# A minibinder against a Bacteroidota thioredoxin domain-containing protein

The target was a thioredoxin domain-containing protein from Bacteroidota, possibly a single domain of it.

Target sequence: MTDSLKQKIATEKGLIAYFYSDRCAPCISLRPKVSQMVGGGFPGMGLVFINSEDHPETTAHFSVFANPAIIVFFEGKEYRRYSKYISINELGGDIERIYTMVFE

Starting binder sequence: NRRRTRREEMEDEIFLLELKKIRKLRRIKRELAEQGVPPEEIEEEVEEAEARLQAAVEAEAEAVRERYRAQ

The two are predicted to dock like this:
Amino acid sequence: MTDSLKQKIATEKGLIAYFYSDRCAPCISLRPKVSQMVGGGFPGMGLVFINSEDHPETTAHFSVFANPAIIVFFEGKEYRRYSKYISINELGGDIERIYTMVFE
Amino acid sequence: NRRRTRREEMEDEIFLLELKKIRKLRRIKRELAEQGVPPEEIEEEVEEAEARLQAAVEAEAEAVRERYRAQ
């Protein structure tokens, strides 16, 4: 998982990595909202889901310490990360500001 | 839409400078490959270009920080 995620980060113009746990109720309720927001507003962004319990080495490599966690990348570079109490409106607004410049 | 803090505005400007550098390096690599330049020579050219572009980005980023500090 770690190498394949690093490869996607390096090759895609925009990528959202969503770290979750099956026992994390906020993760479960937030996941479909993130998918809808990305699919509806940011079709150029890749979206990858990482189960933190199934991939502890990947989770540690990216310094993820809590779920849910979201890391946003543009052109292989980390833009921002979010954890625990994530607002879809804040996430979407932050992505939009860079997305419009990257995907013209 | 959440209003950005001054720090977030500054960070976004600097982030975009770094993306511009990354895109320039990718364009250079692509153009050299199109010209048939051997891979090891492309790597050398990209390393040299990165050093120059990084120095420019650092100077531009500092100017951005100064502008926000003065506000």

All structures and binding changes described here were computed, and none was measured.

## The N-terminal loop and the first helix

In trial 1, variant E8A was predicted to behave as a binder equivalent to the starting design, which remained the template, the best design so far. E8, in the binder's first helix, had formed a salt bridge with target R80, whereas alanine only grazed target R80 and R97. Binder R2 also lost its salt bridge with target E90, while R23 and R26 gained contacts with target E75. The E8 ion pair therefore appeared dispensable.

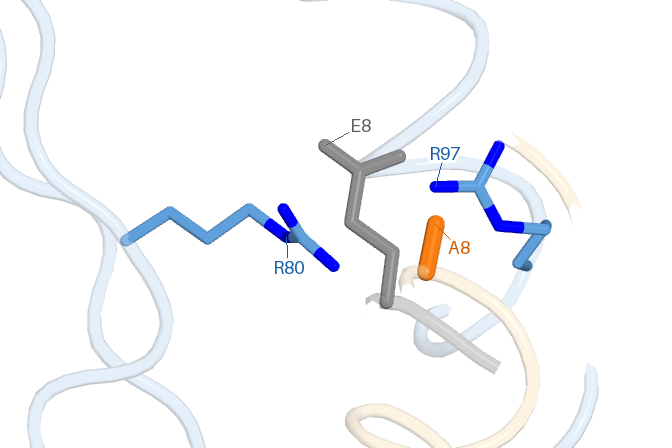
The E8A edit beside target R80 and R97, with the old side chain in gray, the new one in orange and target residues in blue. The close-ups each come from a single predicted structure, whose polar contacts are dashed; the text goes by what most predictions agree on, which may be fewer bonds.

Trial 2 combined R2K, E8D and D12T, and versus the template this variant was predicted to be the weaker binder. K2 had no lasting contact, although binder R4 took over the pairing with target E90. D8 still paired with target R80 but lay near the like-charged target D94. T12 preserved the hydrogen bond to target Y79, yet lost the aspartate's packing against target Y79 and I98 and its salt bridges to target R80 and R97. Removing a charge shared by those arginines was a plausible cause, though not an isolated one.

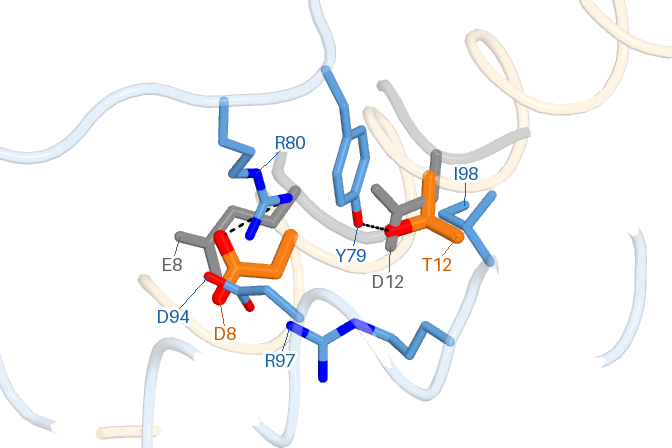
D12T and E8D with target Y79, R80, D94, R97 and I98.

Trial 3 made F15L and L16E, and against the target this form was predicted to perform far worse than the template. Binder F15 had rested against target F74, K77, E78, Y79 and I98, with L16 beside it on target I98 and M101. The variant could not be placed reliably on the target. Shrinking the ring and putting a charge against nonpolar side chains could each have disrupted this patch.

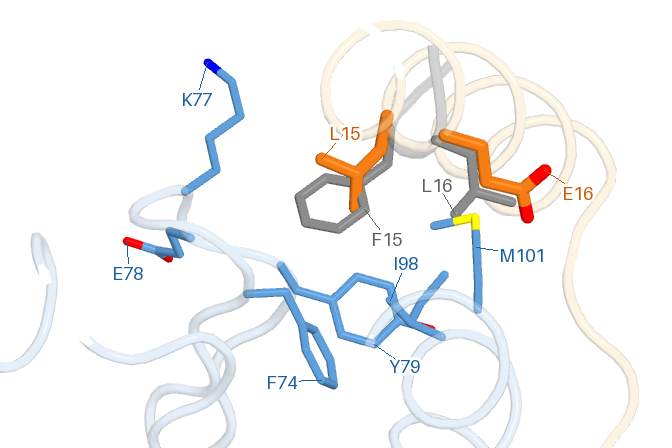
F15L and L16E with target F74, K77, E78, Y79, I98 and M101.

Carrying R2H and R23D in trial 4, the binder was impaired in predicted binding relative to the template. H2 exchanged the salt bridge with target E90 for packing against target E90 and G93 and a hydrogen bond to target R97. Binder R23, though close to the positive target K13, had paired with target E75 and hydrogen-bonded to the backbone of target V102. D23 held no such contacts, and its negative charge may have been unwelcome near that glutamate.

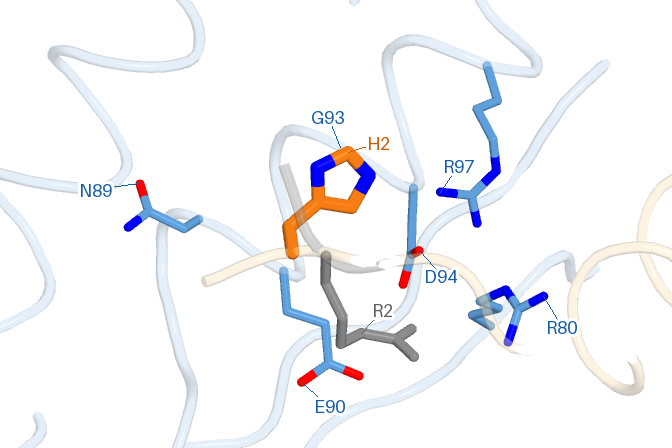
R2H with target R80, N89, E90, G93, D94 and R97.

In trial 5, variant R7Q behaved in the model as a binder equivalent to the template and was not retained. Neither arginine nor glutamine at this first-helix position engaged the target consistently, so the lost charge seemed to matter little.

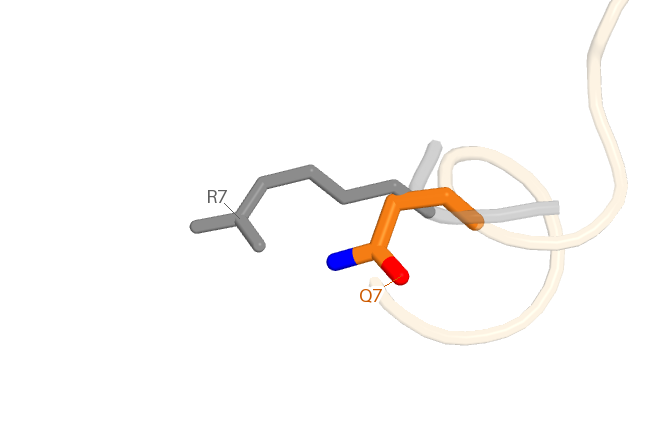
R7Q, with no target residue near enough to be drawn.

Trial 6 combined R2H, R4P and E8A, and versus the template this variant was predicted to be the stronger binder. H2 and A8 gave up their predecessors' salt bridges and only brushed the target, while binder R26 gained a hydrogen bond to the backbone of target E75. In the loop, binder R4 had packed against target R97 despite their shared positive charge. Proline kept the packing without the repulsion and may also have stiffened the loop. That was an attractive explanation, but R4P was never tested alone. All three edits entered the template.

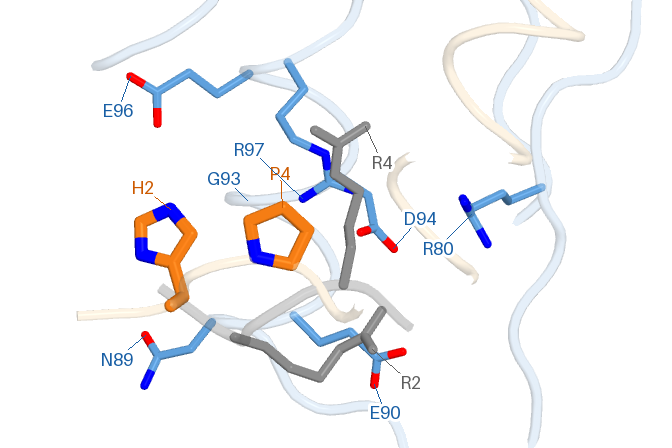
R2H and R4P with target R80, N89, E90, G93, D94, E96 and R97.

## The helical face against target F74 to R80

Trial 7 made L19I and E34A, and this form was expected to perform better against the target than the template. Isoleucine lay against target F74 and E75 just as leucine had, and binder position 34 had no lasting target contact with either side chain. The contacts did not explain the gain. A closer fit of the β-branched isoleucine and alanine's preference for helices were both possible contributors. Both edits were carried forward.

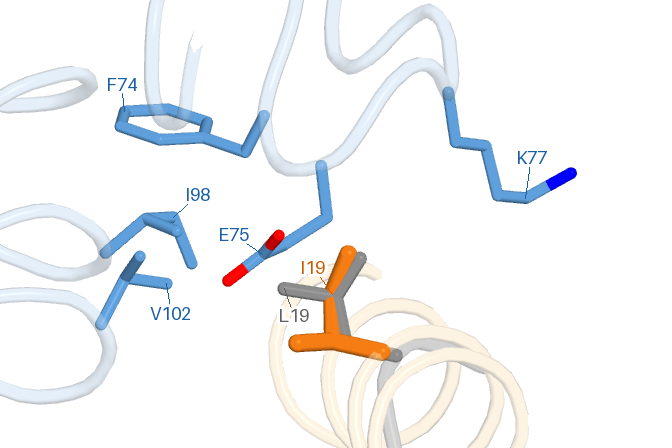
L19I with target F74, E75, K77, I98 and V102.

Carrying D12E and R23F in trial 8, the binder was impaired in modelled binding relative to the template. E12 retained the aspartate's interactions and added packing against target R97. F23 still lay against target V102 but could neither hydrogen-bond to its backbone nor pair with target E75. Elsewhere, binder P4 left target R97, E11 lost a salt bridge with target R80, and R26 lost its hydrogen bond to target E75. Either edit could have caused these scattered losses.

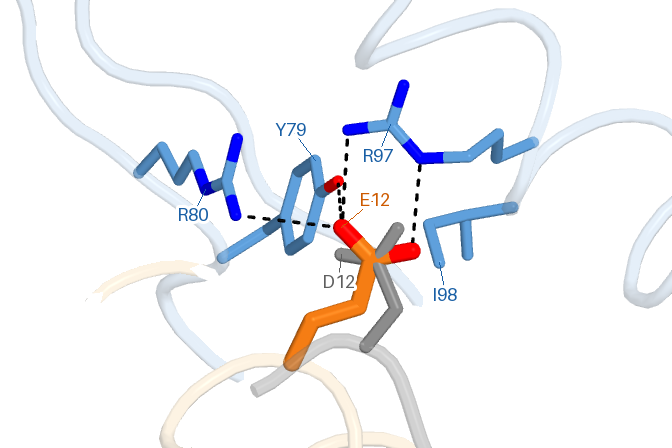
D12E with target Y79, R80, R97 and I98.

In trial 9, variant E18K with I22A was predicted to behave as a compromised binder. In the template, binder E18 and I22 both packed against target K77. K18 made no lasting contact and A22 scarcely reached the lysine, although binder I19 now met it. Target K77 probably preferred an acidic neighbour and a sizeable nonpolar surface for its aliphatic stem, and this variant removed both.

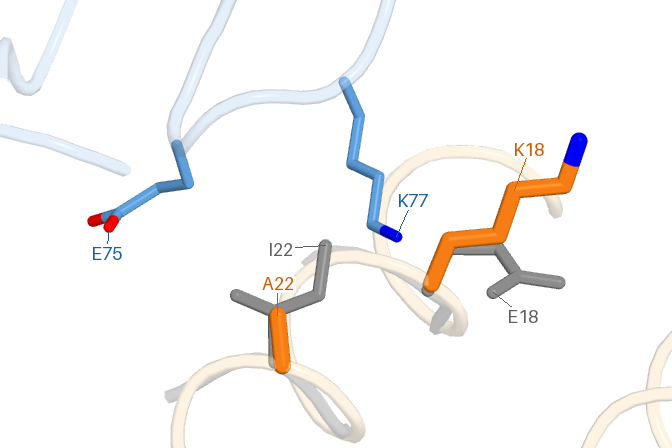
I22A and E18K with target E75 and K77.

Trial 10 paired F15K with R26A, and versus the template this variant was predicted to be much the weaker binder. The model found no dependable bound arrangement. Lysine replaced the binder's central ring with a flexible cation next to target K77. Alanine removed an arginine that had held target E75 through packing, a salt bridge and a backbone hydrogen bond. The two effects could not be separated.

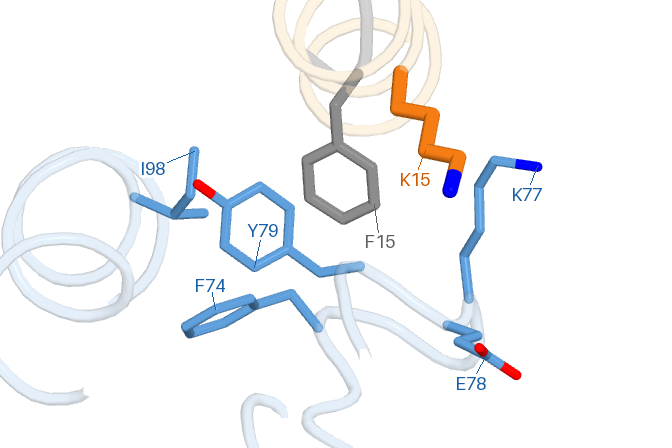
F15K with target F74, K77, E78, Y79 and I98.

Trial 11 made H2F and F15L, and against the target this form was predicted to perform far worse than the template. Binder H2, which in this template touched target E90 and hydrogen-bonded to the backbone of target N89, gave way to a phenylalanine with no lasting contact. L15 still met target K77, Y79 and I98 but no longer reached target F74. Binder L16, I22 and R26 each lost packing too, suggesting that the ring at position 15 had helped seat the whole helix.

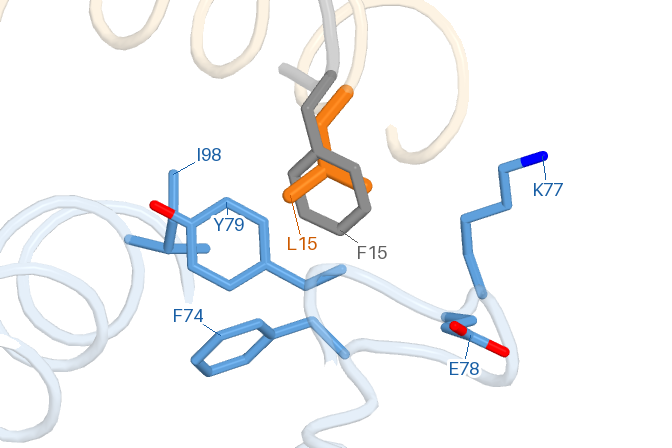
F15L with target F74, K77, E78, Y79 and I98.

## The second helix and the patch around target I98

Carrying E44R in trial 12, the binder was essentially unchanged in predicted binding, and the template stayed as it was. Position 44 lay in the binder's second helix and engaged the target with neither side chain, which probably explained why a charge reversal was tolerated.

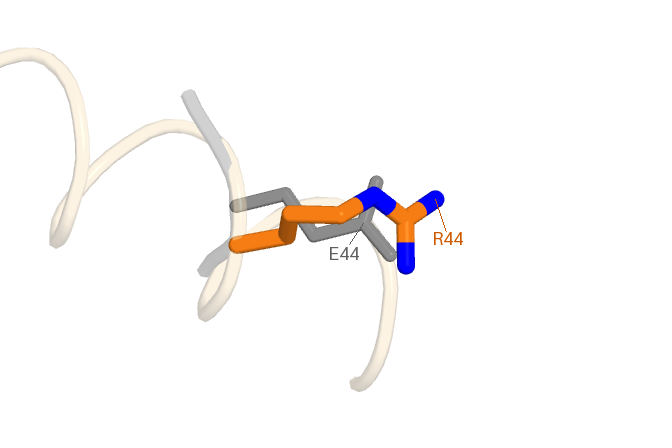
E44R, with no target residue close enough to be shown.

In trial 13, variant D12L with I19M was predicted to behave as a severely compromised binder. No trustworthy complex emerged. Leucine resembled aspartate in shape but could not hydrogen-bond to target Y79 or balance the charges of target R80 and R97. This seemed the likelier cause, although the longer, more flexible methionine might also have fitted poorly against target F74 and E75.

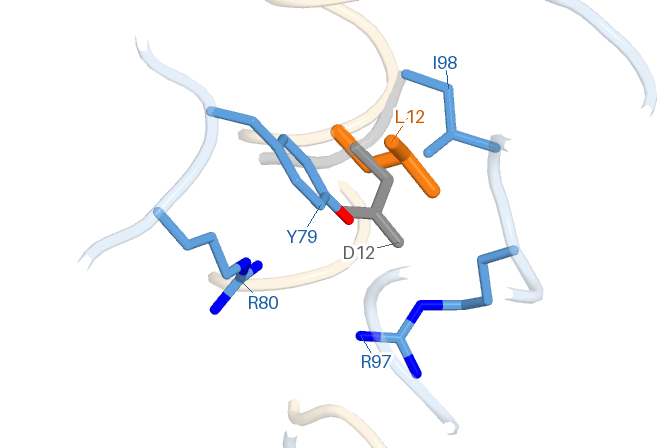
D12L with target Y79, R80, R97 and I98.

In trial 14, the L16F variant was predicted to be a weaker binder than the template. Binder L16 had spanned target I98 and M101, whereas phenylalanine kept only M101. A new contact between binder F15 and target E78 did not make up the difference. Hydrophobicity alone was apparently insufficient here, and the branched leucine seemed a better fit than a flat ring.

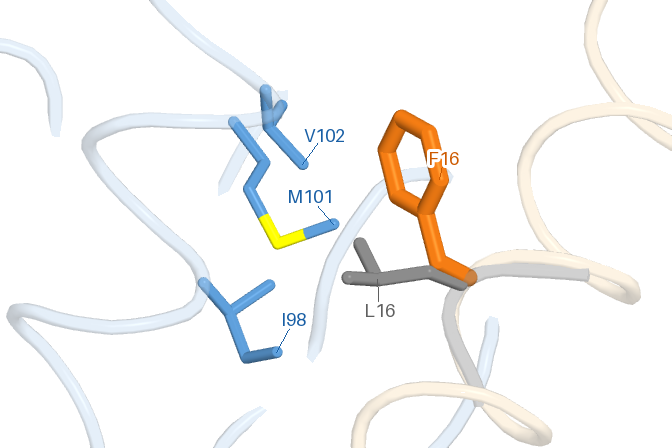
L16F with target I98, M101 and V102.

Trial 15 combined H2M, E11R and F15M, and this form was expected to perform far worse against the target than the template. M2 lost the histidine's contacts. R11 turned a salt bridge with target R80 into a meeting of like charges, and M15, like leucine before it, missed target F74. Binder D12 also lost target R80 and I98, and P4 lost target R97. The damage probably had more than one source.

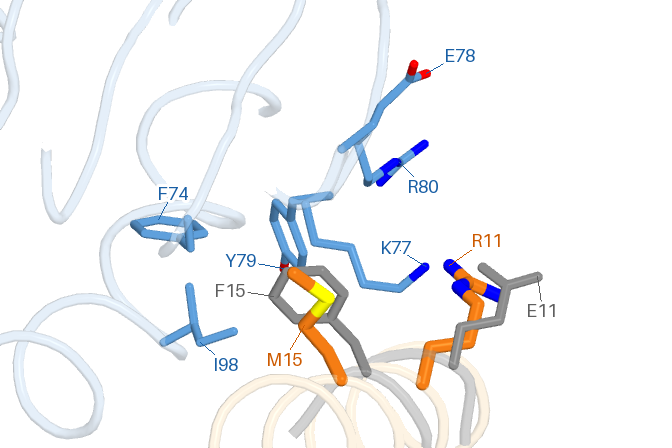
F15M and E11R with target F74, K77, E78, Y79, R80 and I98.

## The aromatic patch and its charged borders

Carrying H2R and F15Y in trial 16, the binder was about unchanged in predicted binding, and neither edit was adopted. R2 packed against target N89 in place of the histidine's contacts. Y15 preserved all of the phenylalanine's packing, including that with target F74, while adding contact with target E78 and hydrogen bonds to the backbone of target F74 and K77. Those bonds brought no evident gain, perhaps because the hydroxyl had to shed water to form them. Set beside the leucine, lysine and methionine variants, the result pointed to an aromatic ring as the important feature.

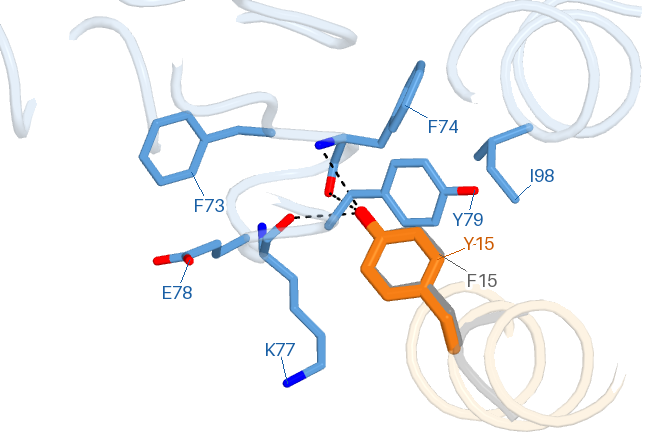
F15Y with target F73, F74, K77, E78, Y79 and I98.

In trial 17, variant R23V was predicted to behave as a binder equivalent to the template and was not kept. Valine simply packed against target E75, giving up the arginine's salt bridge to it and the contacts with target V102. It also removed a positive charge near target K13, which may have offset those losses. Arginine was thus not essential, so its removal alone was unlikely to explain the earlier R23D and R23F variants.

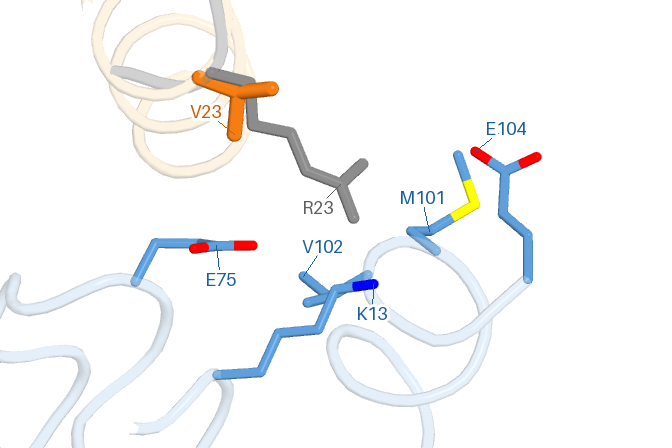
R23V with target K13, E75, M101, V102 and E104.

Trial 18 tested D12E alone, and versus the template this variant was predicted to be much the weaker binder. Glutamate again kept the aspartate's interactions with target Y79, R80, R97 and I98. As in trial 8, binder E11 lost its salt bridge with target R80 and R26 its hydrogen bond to target E75, although new contacts appeared, including a salt bridge from binder E18 to target K77. The extra methylene may have nudged the helix out of position. D12E could therefore have accounted for the decline in trial 8, but the contacts did not explain why it cost more without R23F.

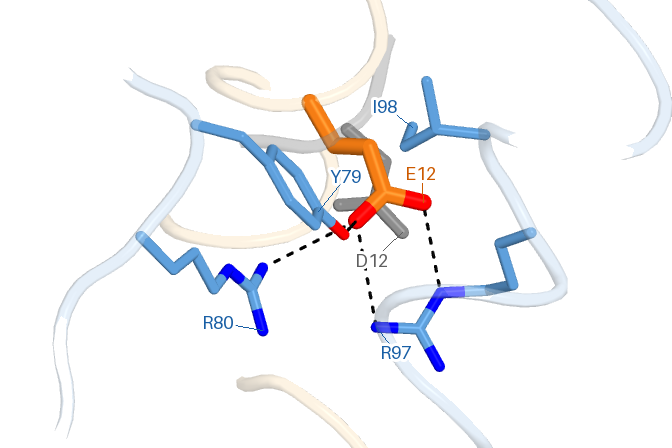
D12E with target Y79, R80, R97 and I98.

Trial 19 made E9L, and against the target this form was predicted to perform better than the template. E9, in the binder's first helix, had no lasting target contact, and leucine only skimmed target R97. So light a touch hardly explained the gain. Leucine may have stabilised the helix or eased the crowding of negative charge around binder D12. The edit was retained.

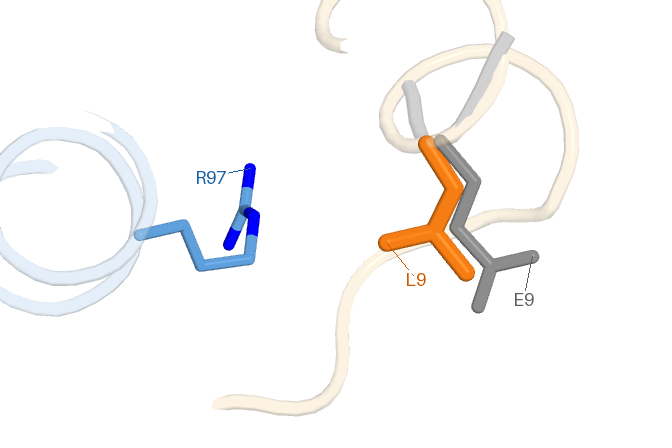
E9L beside target R97.

## The complete interface

The best design overall carried R2H, R4P, E8A, E9L, L19I and E34A. It was predicted to bind far better than the starting design, and its interface was modelled with confidence.

Final binder sequence: NHRPTRRALMEDEIFLLEIKKIRKLRRIKRELAAQGVPPEEIEEEVEEAEARLQAAVEAEAEAVRERYRAQ

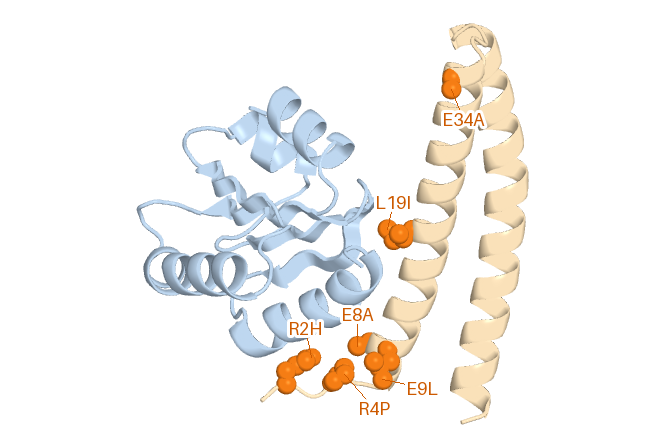
The whole final complex, with the target in pale blue, the binder in pale orange and the side chains that differ from the start as orange spheres.

The predictions favored a binder whose first helix was anchored at positions 12, 15 and 16. Position 12 called for aspartate, short and negative, between target Y79, R80 and R97. Even glutamate was costly, and variants with threonine or leucine also declined. Position 15 called for phenylalanine or tyrosine reaching target F74 as well as K77, Y79 and I98, although every replacement there came with other edits. Position 16 was better served by leucine than by phenylalanine against target I98 and M101.

Around this core, on evidence from combined edits, the predictions favored binder E11 facing target R80, E18 and I22 beside target K77, I19 against target F74, and R26 holding target E75. Position 23 accepted arginine or valine, and positions 7 and 44 tolerated the changes tried. The predicted gains came with edits around the intact core, among them uncharged residues at positions 4, 8 and 9 near target R97. The changes to avoid were a nonaromatic residue at 15, a longer or neutral one at 12, a ring or a charge at 16, an acid at 23, and positive charges facing target K77, R80 or R97.